Interviewer: The target is the cell division protein BolA from Alteromonadaceae, and the binder is a nanobody, numbered sequentially along its chain.

Target: MNLDEIKSLLAEAIEHEELTVEHEDNYYLAITIVSPLFEGLRSVKRQQMVYQPLNAMIADGTIHAVKIKAFTAEEWRMHKKLNF

Starting nanobody: QVQLVESGGGLVQAGGSLRLSCAASGNIFRVKTMGWYRQTPGSQRELVATITLFSANYAGNTNYVDSVKGRFTISGDNAKNTVYLQMSSLKPEDTAVYYCNLANLNVRTGITYFYWGQGTQVTVSS

The predicted pose of the binder on its target:
């Protein structure tokens, strides 16, 4: 699995202020992304927006599970305060 | 363990209609996205339609690829973990193997798991 390729696909597809992509062993892809596009959206819709650019890799079995943390800038600021 | 079973494919003349069904069984979470992808030989699977299901009584948000808008309708029954694709005004270009997909969200862990059915053939003759 090429994490740089995944990060590039996400970066090209989604306006973002922060983006990290990590692989948790061989079980799931961990993604944290901060974007104004998430404003007013429910978590499951945000998840769809994030994994949709990866659909080809999901379809061919390269990605079988993801953990997506999708924040607005305000949510991210609050998240960092609570988890420092 | 999750299993997806598609049904409803077949041969139809252009302009005709088919209705696909996909039933999910096993460890299915309350929040999930189900949908349909299609594939022709030598190509990658491409998205057709998805529906997000939150509860037994909520149909959720739908999404379609532009080429099927106005012709295909996705619907779901969250209580039965089942999704349907009503295909109308079928064209020869719609000929493909149609695969059911499940994005199964564990809200406690935040992890989404992806599952696929075995596929059902749709053939549209000109």
């Amino acid at each position: 699995m090429n994490l740089d390729e995944i990060k590039s696909l996400l970066a090209e597809a989604i306006e973002h202020e922060e983006l990290t992509v990590e692989h948790e062993d061989n079980y799931y892809l961990a993604i944290t992304i901060v974007s104004p596009l998430f404003e007013g959206l429910r978590s499951v819709k945000r998840q769809q927006m994030v994994y949709q650019p990866l659909n080809a890799m999901i379809a061919d079995g390269t990605i079988h599970a993801v953990k997506i943390k999708a924040f607005t800038a305000e949510e991210w600021r609050m998240h960092k305060k609570l988890n420092f | 363990q999750v299993q997806l079973v598609e049904s409803g494919g077949g041969l139809v003349q252009a302009g005709g209609s088919l209705r696909l069904s996909c039933a999910a069984s096993g460890n299915i979470f309350r929040v999930k996205t189900m949908g349909w992808y299609r594939q022709t030989p030598g190509s990658q699977r491409e998205l057709v339609a998805t529906i997000t299901l939150f509860s037994a009584n909520y149909a959720g948000n739908t999404n379609y690829v532009d080429s099927v808008k106005g012709r295909f309708t996705i619907s779901g029954d969250n209580a039965k973990n089942t999704v349907y694709l009503q295909m109308s005004s079928l064209k020869p270009e719609d000929t493909a193997v149609y695969y059911c997909n499940l994005a199964n969200l564990n809200v406690r862990t935040g992890i989404t798991y992806f599952y696929w059915g075995q596929g059902t053939q749709v053939t549209v003759s000109s």

Where is the site?

Designer: It spans BolA's helical surface from V44 to A59 and the neighbouring strand around V66, which pairs with the nanobody's CDR3 backbone. All structures and binding outcomes here are computed, with no experimental measurement behind them.

Interviewer: What do Y58N, T112I and Y113L do to the nanobody's affinity?

Designer: Nothing meaningful is predicted, so we keep the starting design. In CDR3, I112 trades a hydrogen bond to BolA's Q47 for packing against Q47, Y51 and V66, but nanobody V31 and F54 lose BolA's V44. These effects may cancel.

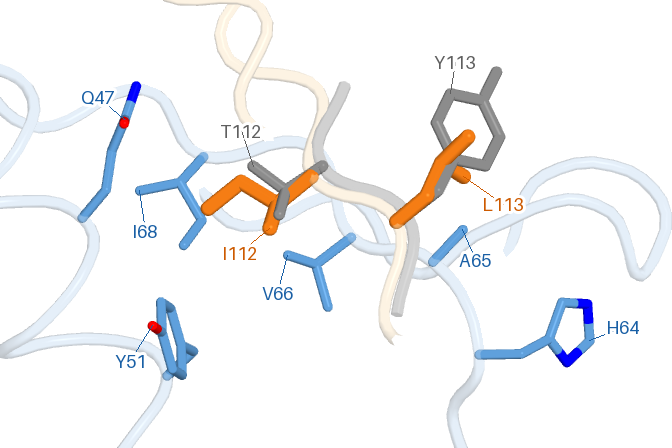
T112I and Y113L near target Q47, Y51 and A65, with old side chains gray, new ones orange and target residues blue. The close-ups each come from a single predicted structure, whose polar contacts are dashed; a bond that most other predictions lack is treated as absent in the text.

Interviewer: Do L105D, I111Y and F114L make it a weaker binder?

Designer: Yes, predicted weaker. F114 lies against BolA's Y51, I58 and H64 to V66. The smaller leucine leaves I58 and pairs its backbone with V66 instead of H64, in a different pose that may fit less well.

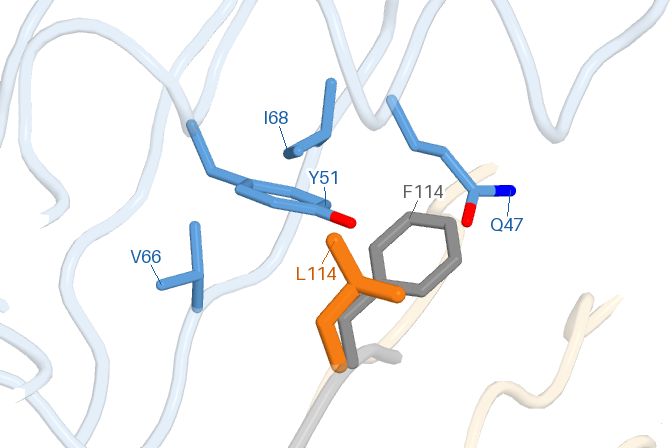
F114L near target Y51, V66 and I68, with the old binder laid onto the new pose.

Interviewer: What happens if we go with F54W, A103W, L105Y and F114Y?

Designer: Predicted binding gets much weaker, and no reliable pose emerges. Every change adds bulk, so crowding is plausible, but there are no contacts to confirm it.

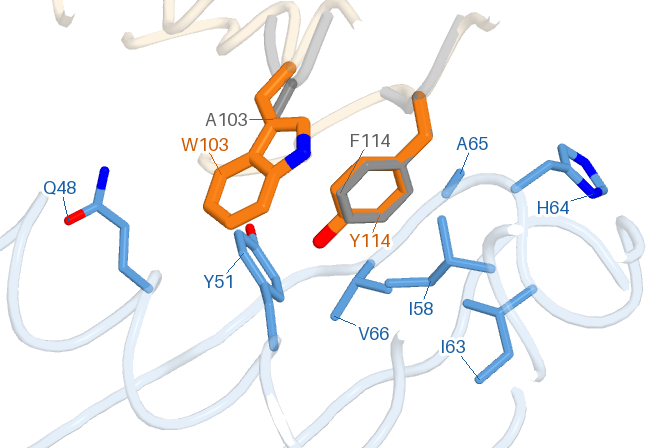
F114Y and A103W near target Q48, Y51 and I58.

Interviewer: Is the variant with T52N, F54Y, T112I and Y113M better, worse or the same?

Designer: Better, by prediction, and it becomes the working design. I112 again lays a hydrophobic side chain against BolA's Y51 and V66, and M113 keeps touching A65, while CDR2 positions 52 and 54 lose their contacts. T112I also appears in the earlier tie, so it cannot simply take the credit.

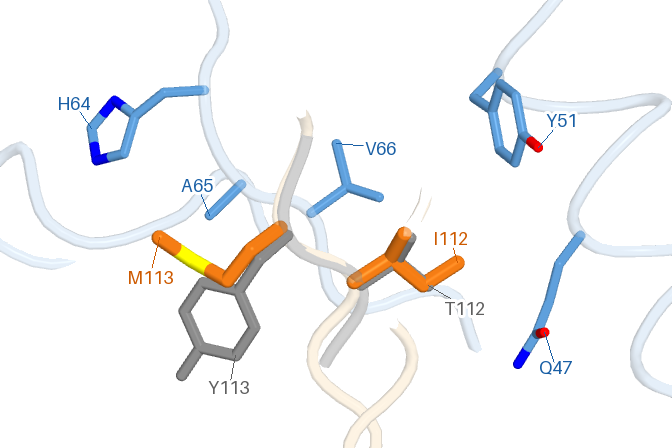
T112I and Y113M near target Y51, A65 and V66.

Interviewer: Tell me if N52W, M113H and F114T compromise binding.

Designer: No, predicted binding is intact, though no better, so the working design stands. The pose shifts, and T114 gives up the ring's packing for hydrogen bonds to the backbone of BolA's I63 and H64. W52 reaches BolA's Q48 and Y51, and H113 reaches Y27 and Y28, perhaps compensating.

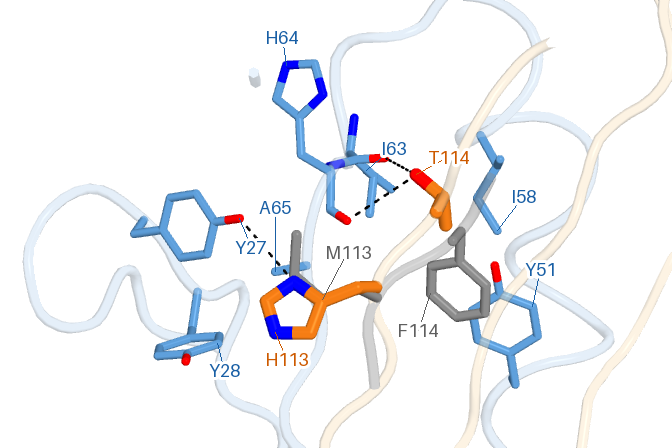
F114T and M113H near target Y27, Y28, I63 and H64.

Interviewer: Do G110F, I112L and F114V compromise binding relative to the working design?

Designer: Yes, severely in the prediction, which finds no dependable arrangement. Losing both a flexible glycine and the ring at 114 may disturb CDR3's fit along BolA's strand.

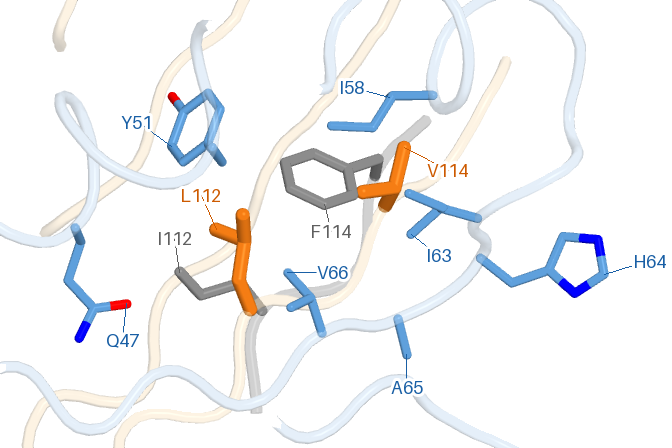
F114V and I112L near target Y51, I58 and V66.

Interviewer: What do L105M, I111Y, I112V and M113L do to affinity?

Designer: Predicted affinity holds steady, and we keep none of them. In CDR3, M105 gains BolA's V44, and Y111 preserves contact with Y28 and K67. However, the shorter V112 loses BolA's Q47, and L113 only grazes A65.

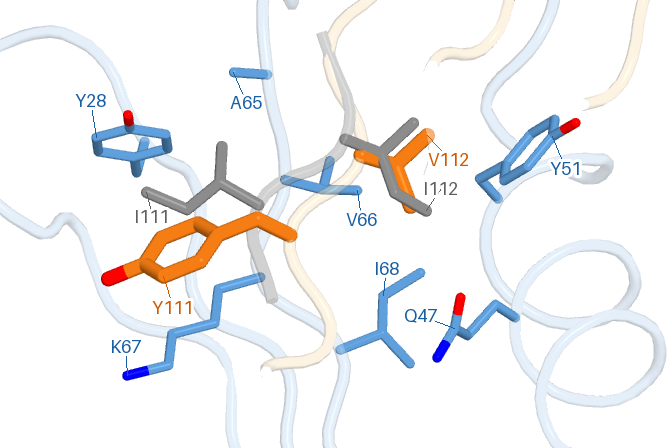
I112V and I111Y near target Y28, Y51, V66 and K67.

Interviewer: Would N52L, I112Y, M113Q and F114W weaken it?

Designer: Yes, it is predicted to be much weaker. The larger rings still reach BolA's Y51 and V66, but nanobody T33, Y37 and R45 lose contacts with BolA's Q48, N55 and A59. The bulk may push the nanobody off the helical surface.

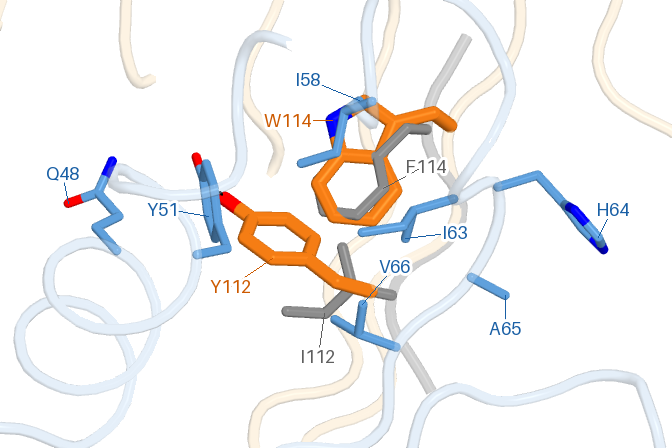
F114W and I112Y near target Y51, I58 and V66.

Interviewer: And if we go with T109R, G110F and F114P?

Designer: Modelled binding falls sharply, and the pose shifts. Proline has no backbone NH to donate, and position 114 loses both its pairing with BolA's H64 and its packing against Y51. R109 also drops the backbone hydrogen bond to BolA's K67. F110's new contacts with BolA's I68 and K69 apparently cannot compensate.

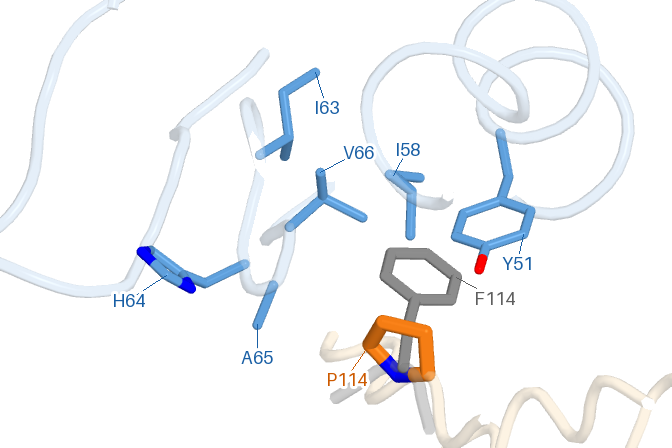
F114P near target Y51, I58 and H64.

Interviewer: How does the variant with A56E, L105M and I112V compare?

Designer: It is predicted to be about the same, so the working design stays. M105 meets BolA's V44 and Y51, V112 keeps isoleucine's contacts, and E56 in CDR2 makes none that last. Framework W116 loses its hydrogen bond to BolA's I58 backbone, possibly offsetting the gains.

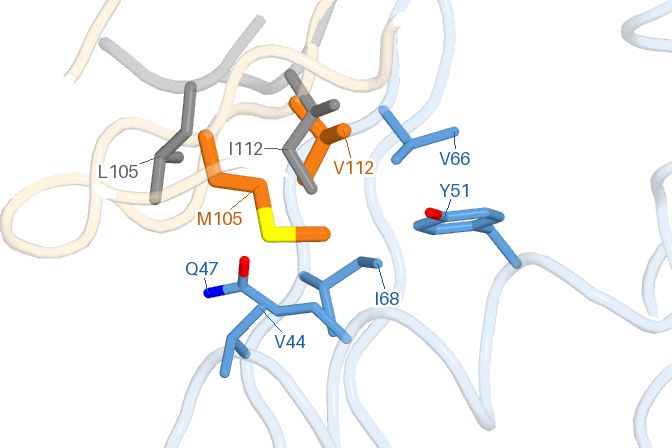
I112V and L105M near target V44, Y51 and V66.

Interviewer: Tell me whether T33G, G110P, I112K and M113L hurt binding.

Designer: Yes, heavily in the prediction, with no trustworthy pose. Lysine puts a charge where isoleucine meets BolA's Y51 and V66, and proline constrains CDR3. Either could contribute, as could losing T33's hydrogen bond to BolA's Q48.

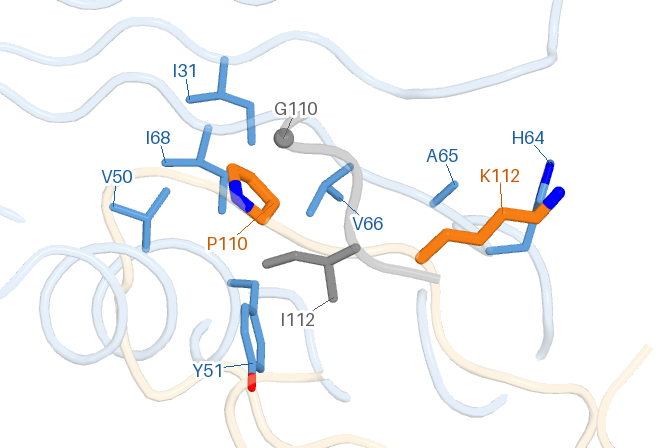
I112K and G110P near target Y51, V66 and I68, with the variant laid onto the earlier design's pose.

Interviewer: Do T33L and F114Y compromise binding?

Designer: Yes, the predicted loss is large, and again the pose is unresolved. Leucine cannot make T33's hydrogen bond from CDR1 to BolA's Q48, and tyrosine adds a hydroxyl in largely hydrophobic surroundings. I can't separate the effects.

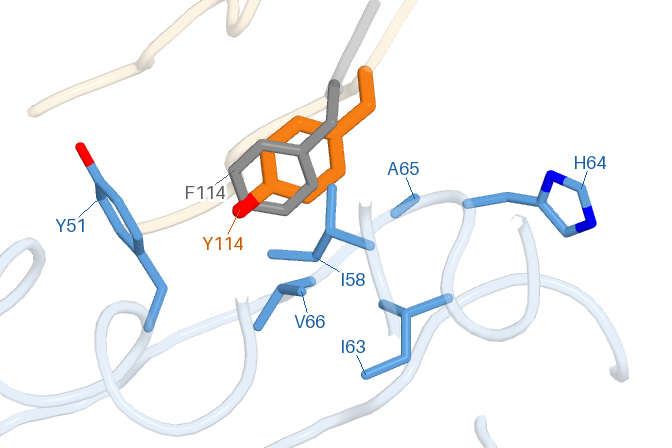
F114Y near target Y51, I58 and V66.

Interviewer: What do N52L and L105M do to affinity?

Designer: They raise predicted affinity, giving a new working design. N52 has no lasting contact, whereas L52 rests against BolA's V44 and Q48. M105 also settles against V44, and nanobody V107 and G110 gain backbone hydrogen bonds to BolA's Q47 and I68. Covering hydrophobic V44 probably helps, though neither change brings a gain in its earlier combinations.

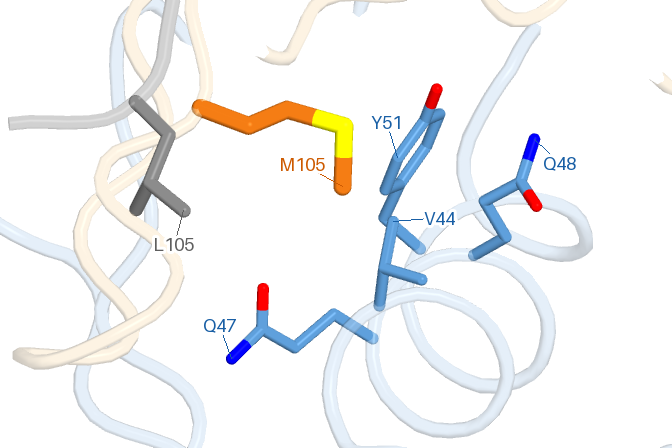
L105M near target V44, Q47 and Q48.

Interviewer: Do V31M, L52Y and M113L make it weaker?

Designer: Yes, by prediction. Y52 keeps BolA's V44 but loses Q48, suggesting leucine fits better there. M31 still only brushes BolA's V44, and L113 still meets A65.

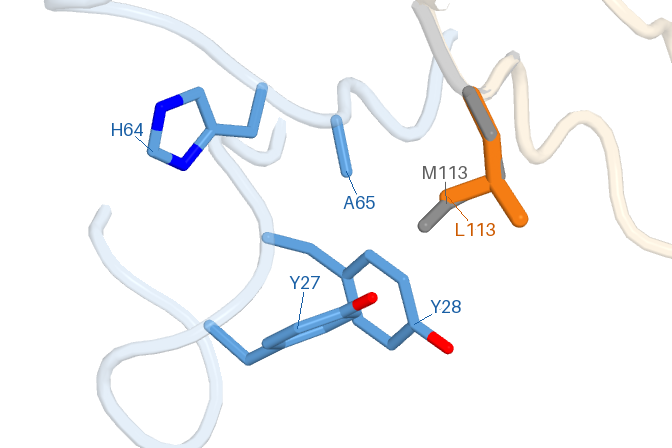
M113L near target Y28, H64 and A65.

Interviewer: What happens with T33V, Y54A and Y58N?

Designer: Predicted binding improves, and this becomes the working design. V33, similar in shape to threonine, replaces hydrogen bonds to BolA's Q48 and Y51 with packing against Q48, while nanobody A103 gains Y51. CDR2 positions 54 and 58 have no steady contact before or after, so contacts don't reveal their contribution.

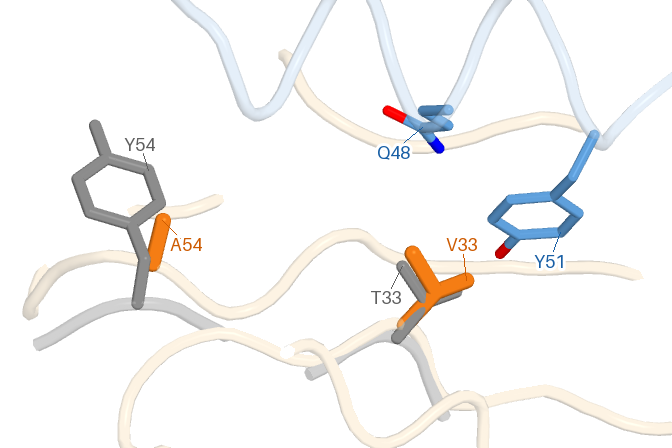
T33V and Y54A near target Q48 and Y51.

Interviewer: Is the variant with L52W, V107S and F114Y better, worse or the same?

Designer: Far worse, in the prediction. W52 loses BolA's Q48, and S107 gives up packing against S43 and V44 and the backbone hydrogen bond to Q47. Y114 keeps phenylalanine's contacts, so those don't explain the drop, although every variant carrying it fares badly.

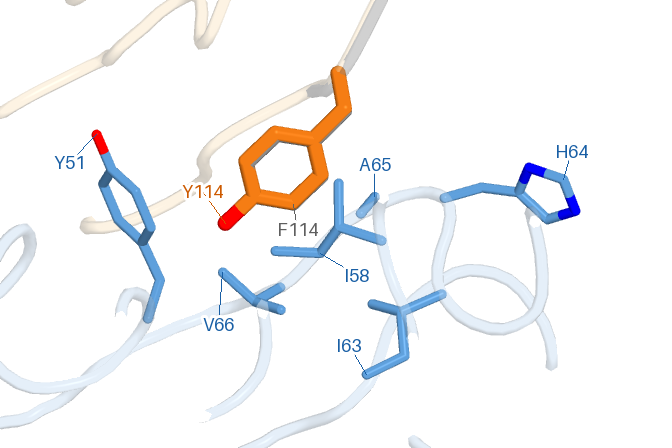
F114Y near target Y51, I58 and H64.

Interviewer: Tell me if I112T and F114V compromise binding.

Designer: Yes, greatly, as modelled. Both positions keep their backbone pairing, but their smaller side chains lose BolA's Y51 and V66, and V114 also loses I58. Strand pairing alone seems insufficient.

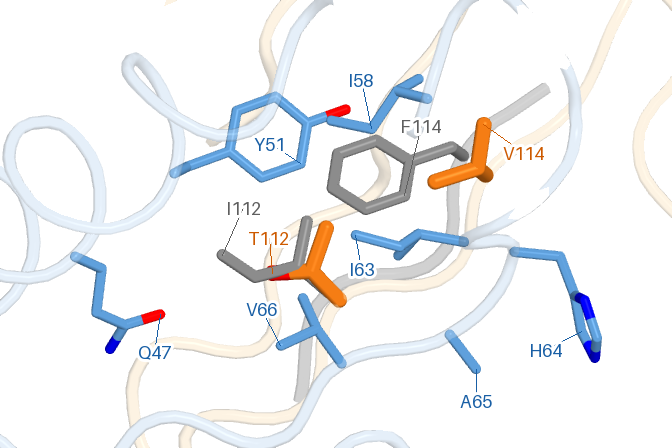
F114V and I112T near target Y51, I58 and V66.

Interviewer: Do N106Y and I111T compromise binding relative to the working design?

Designer: No, they are predicted to match it, so it stays. Y106 makes no lasting contact, T111 keeps BolA's Y28 but loses K67, and nanobody M113 slips from BolA's A65. Those contacts appear less important.

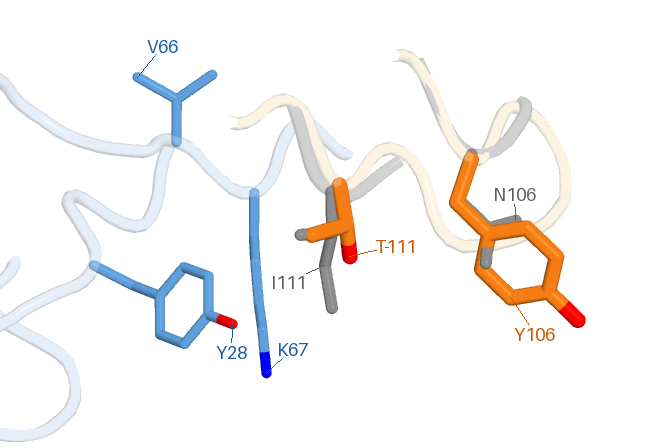
I111T and N106Y near target Y28, V66 and K67.

Interviewer: Which design comes out best overall?

Designer: The one carrying T33V, T52L, F54A, Y58N, L105M, T112I and Y113M relative to the start. It is predicted to bind far better, with a confidently modelled interface.

Final nanobody: QVQLVESGGGLVQAGGSLRLSCAASGNIFRVKVMGWYRQTPGSQRELVATILLASANNAGNTNYVDSVKGRFTISGDNAKNTVYLQMSSLKPEDTAVYYCNLANMNVRTGIIMFYWGQGTQVTVSS

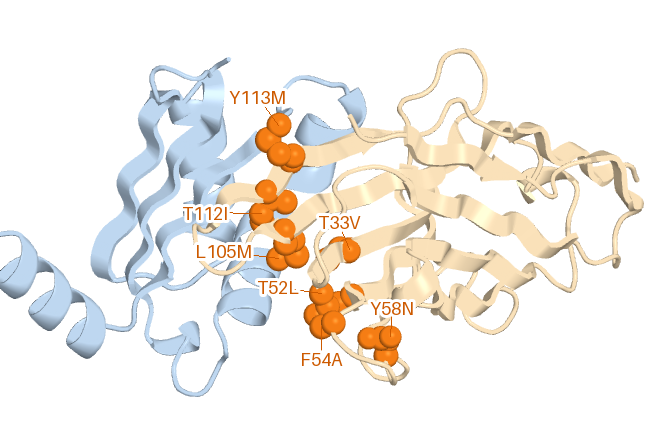
The whole final complex, with the target pale blue, the binder pale orange and side chains that differ from the start as orange spheres.

Interviewer: So what does this target want from a binder?

Designer: The predictions favor a CDR3 that pairs with BolA's H64, V66 and I68 backbone and covers the hydrophobic surface alongside. That means phenylalanine at nanobody position 114, against BolA's Y51, I58 and V66, and isoleucine or valine at 112. They also favor moderately sized nonpolar side chains on the helical surface: the nanobody's L52, M105 and V107 around BolA's V44, and V33 against Q48. Framework Y37, R45 and W116 meet BolA's A59, while nanobody positions 111 and 113 are more tolerant.

The predictions argue against replacing F114, which only breaks even with threonine and new contacts elsewhere. They also disfavor variants with a charge or large ring at 112, or with G110 replaced. Because these changes come in groups, each single-position preference remains an inference.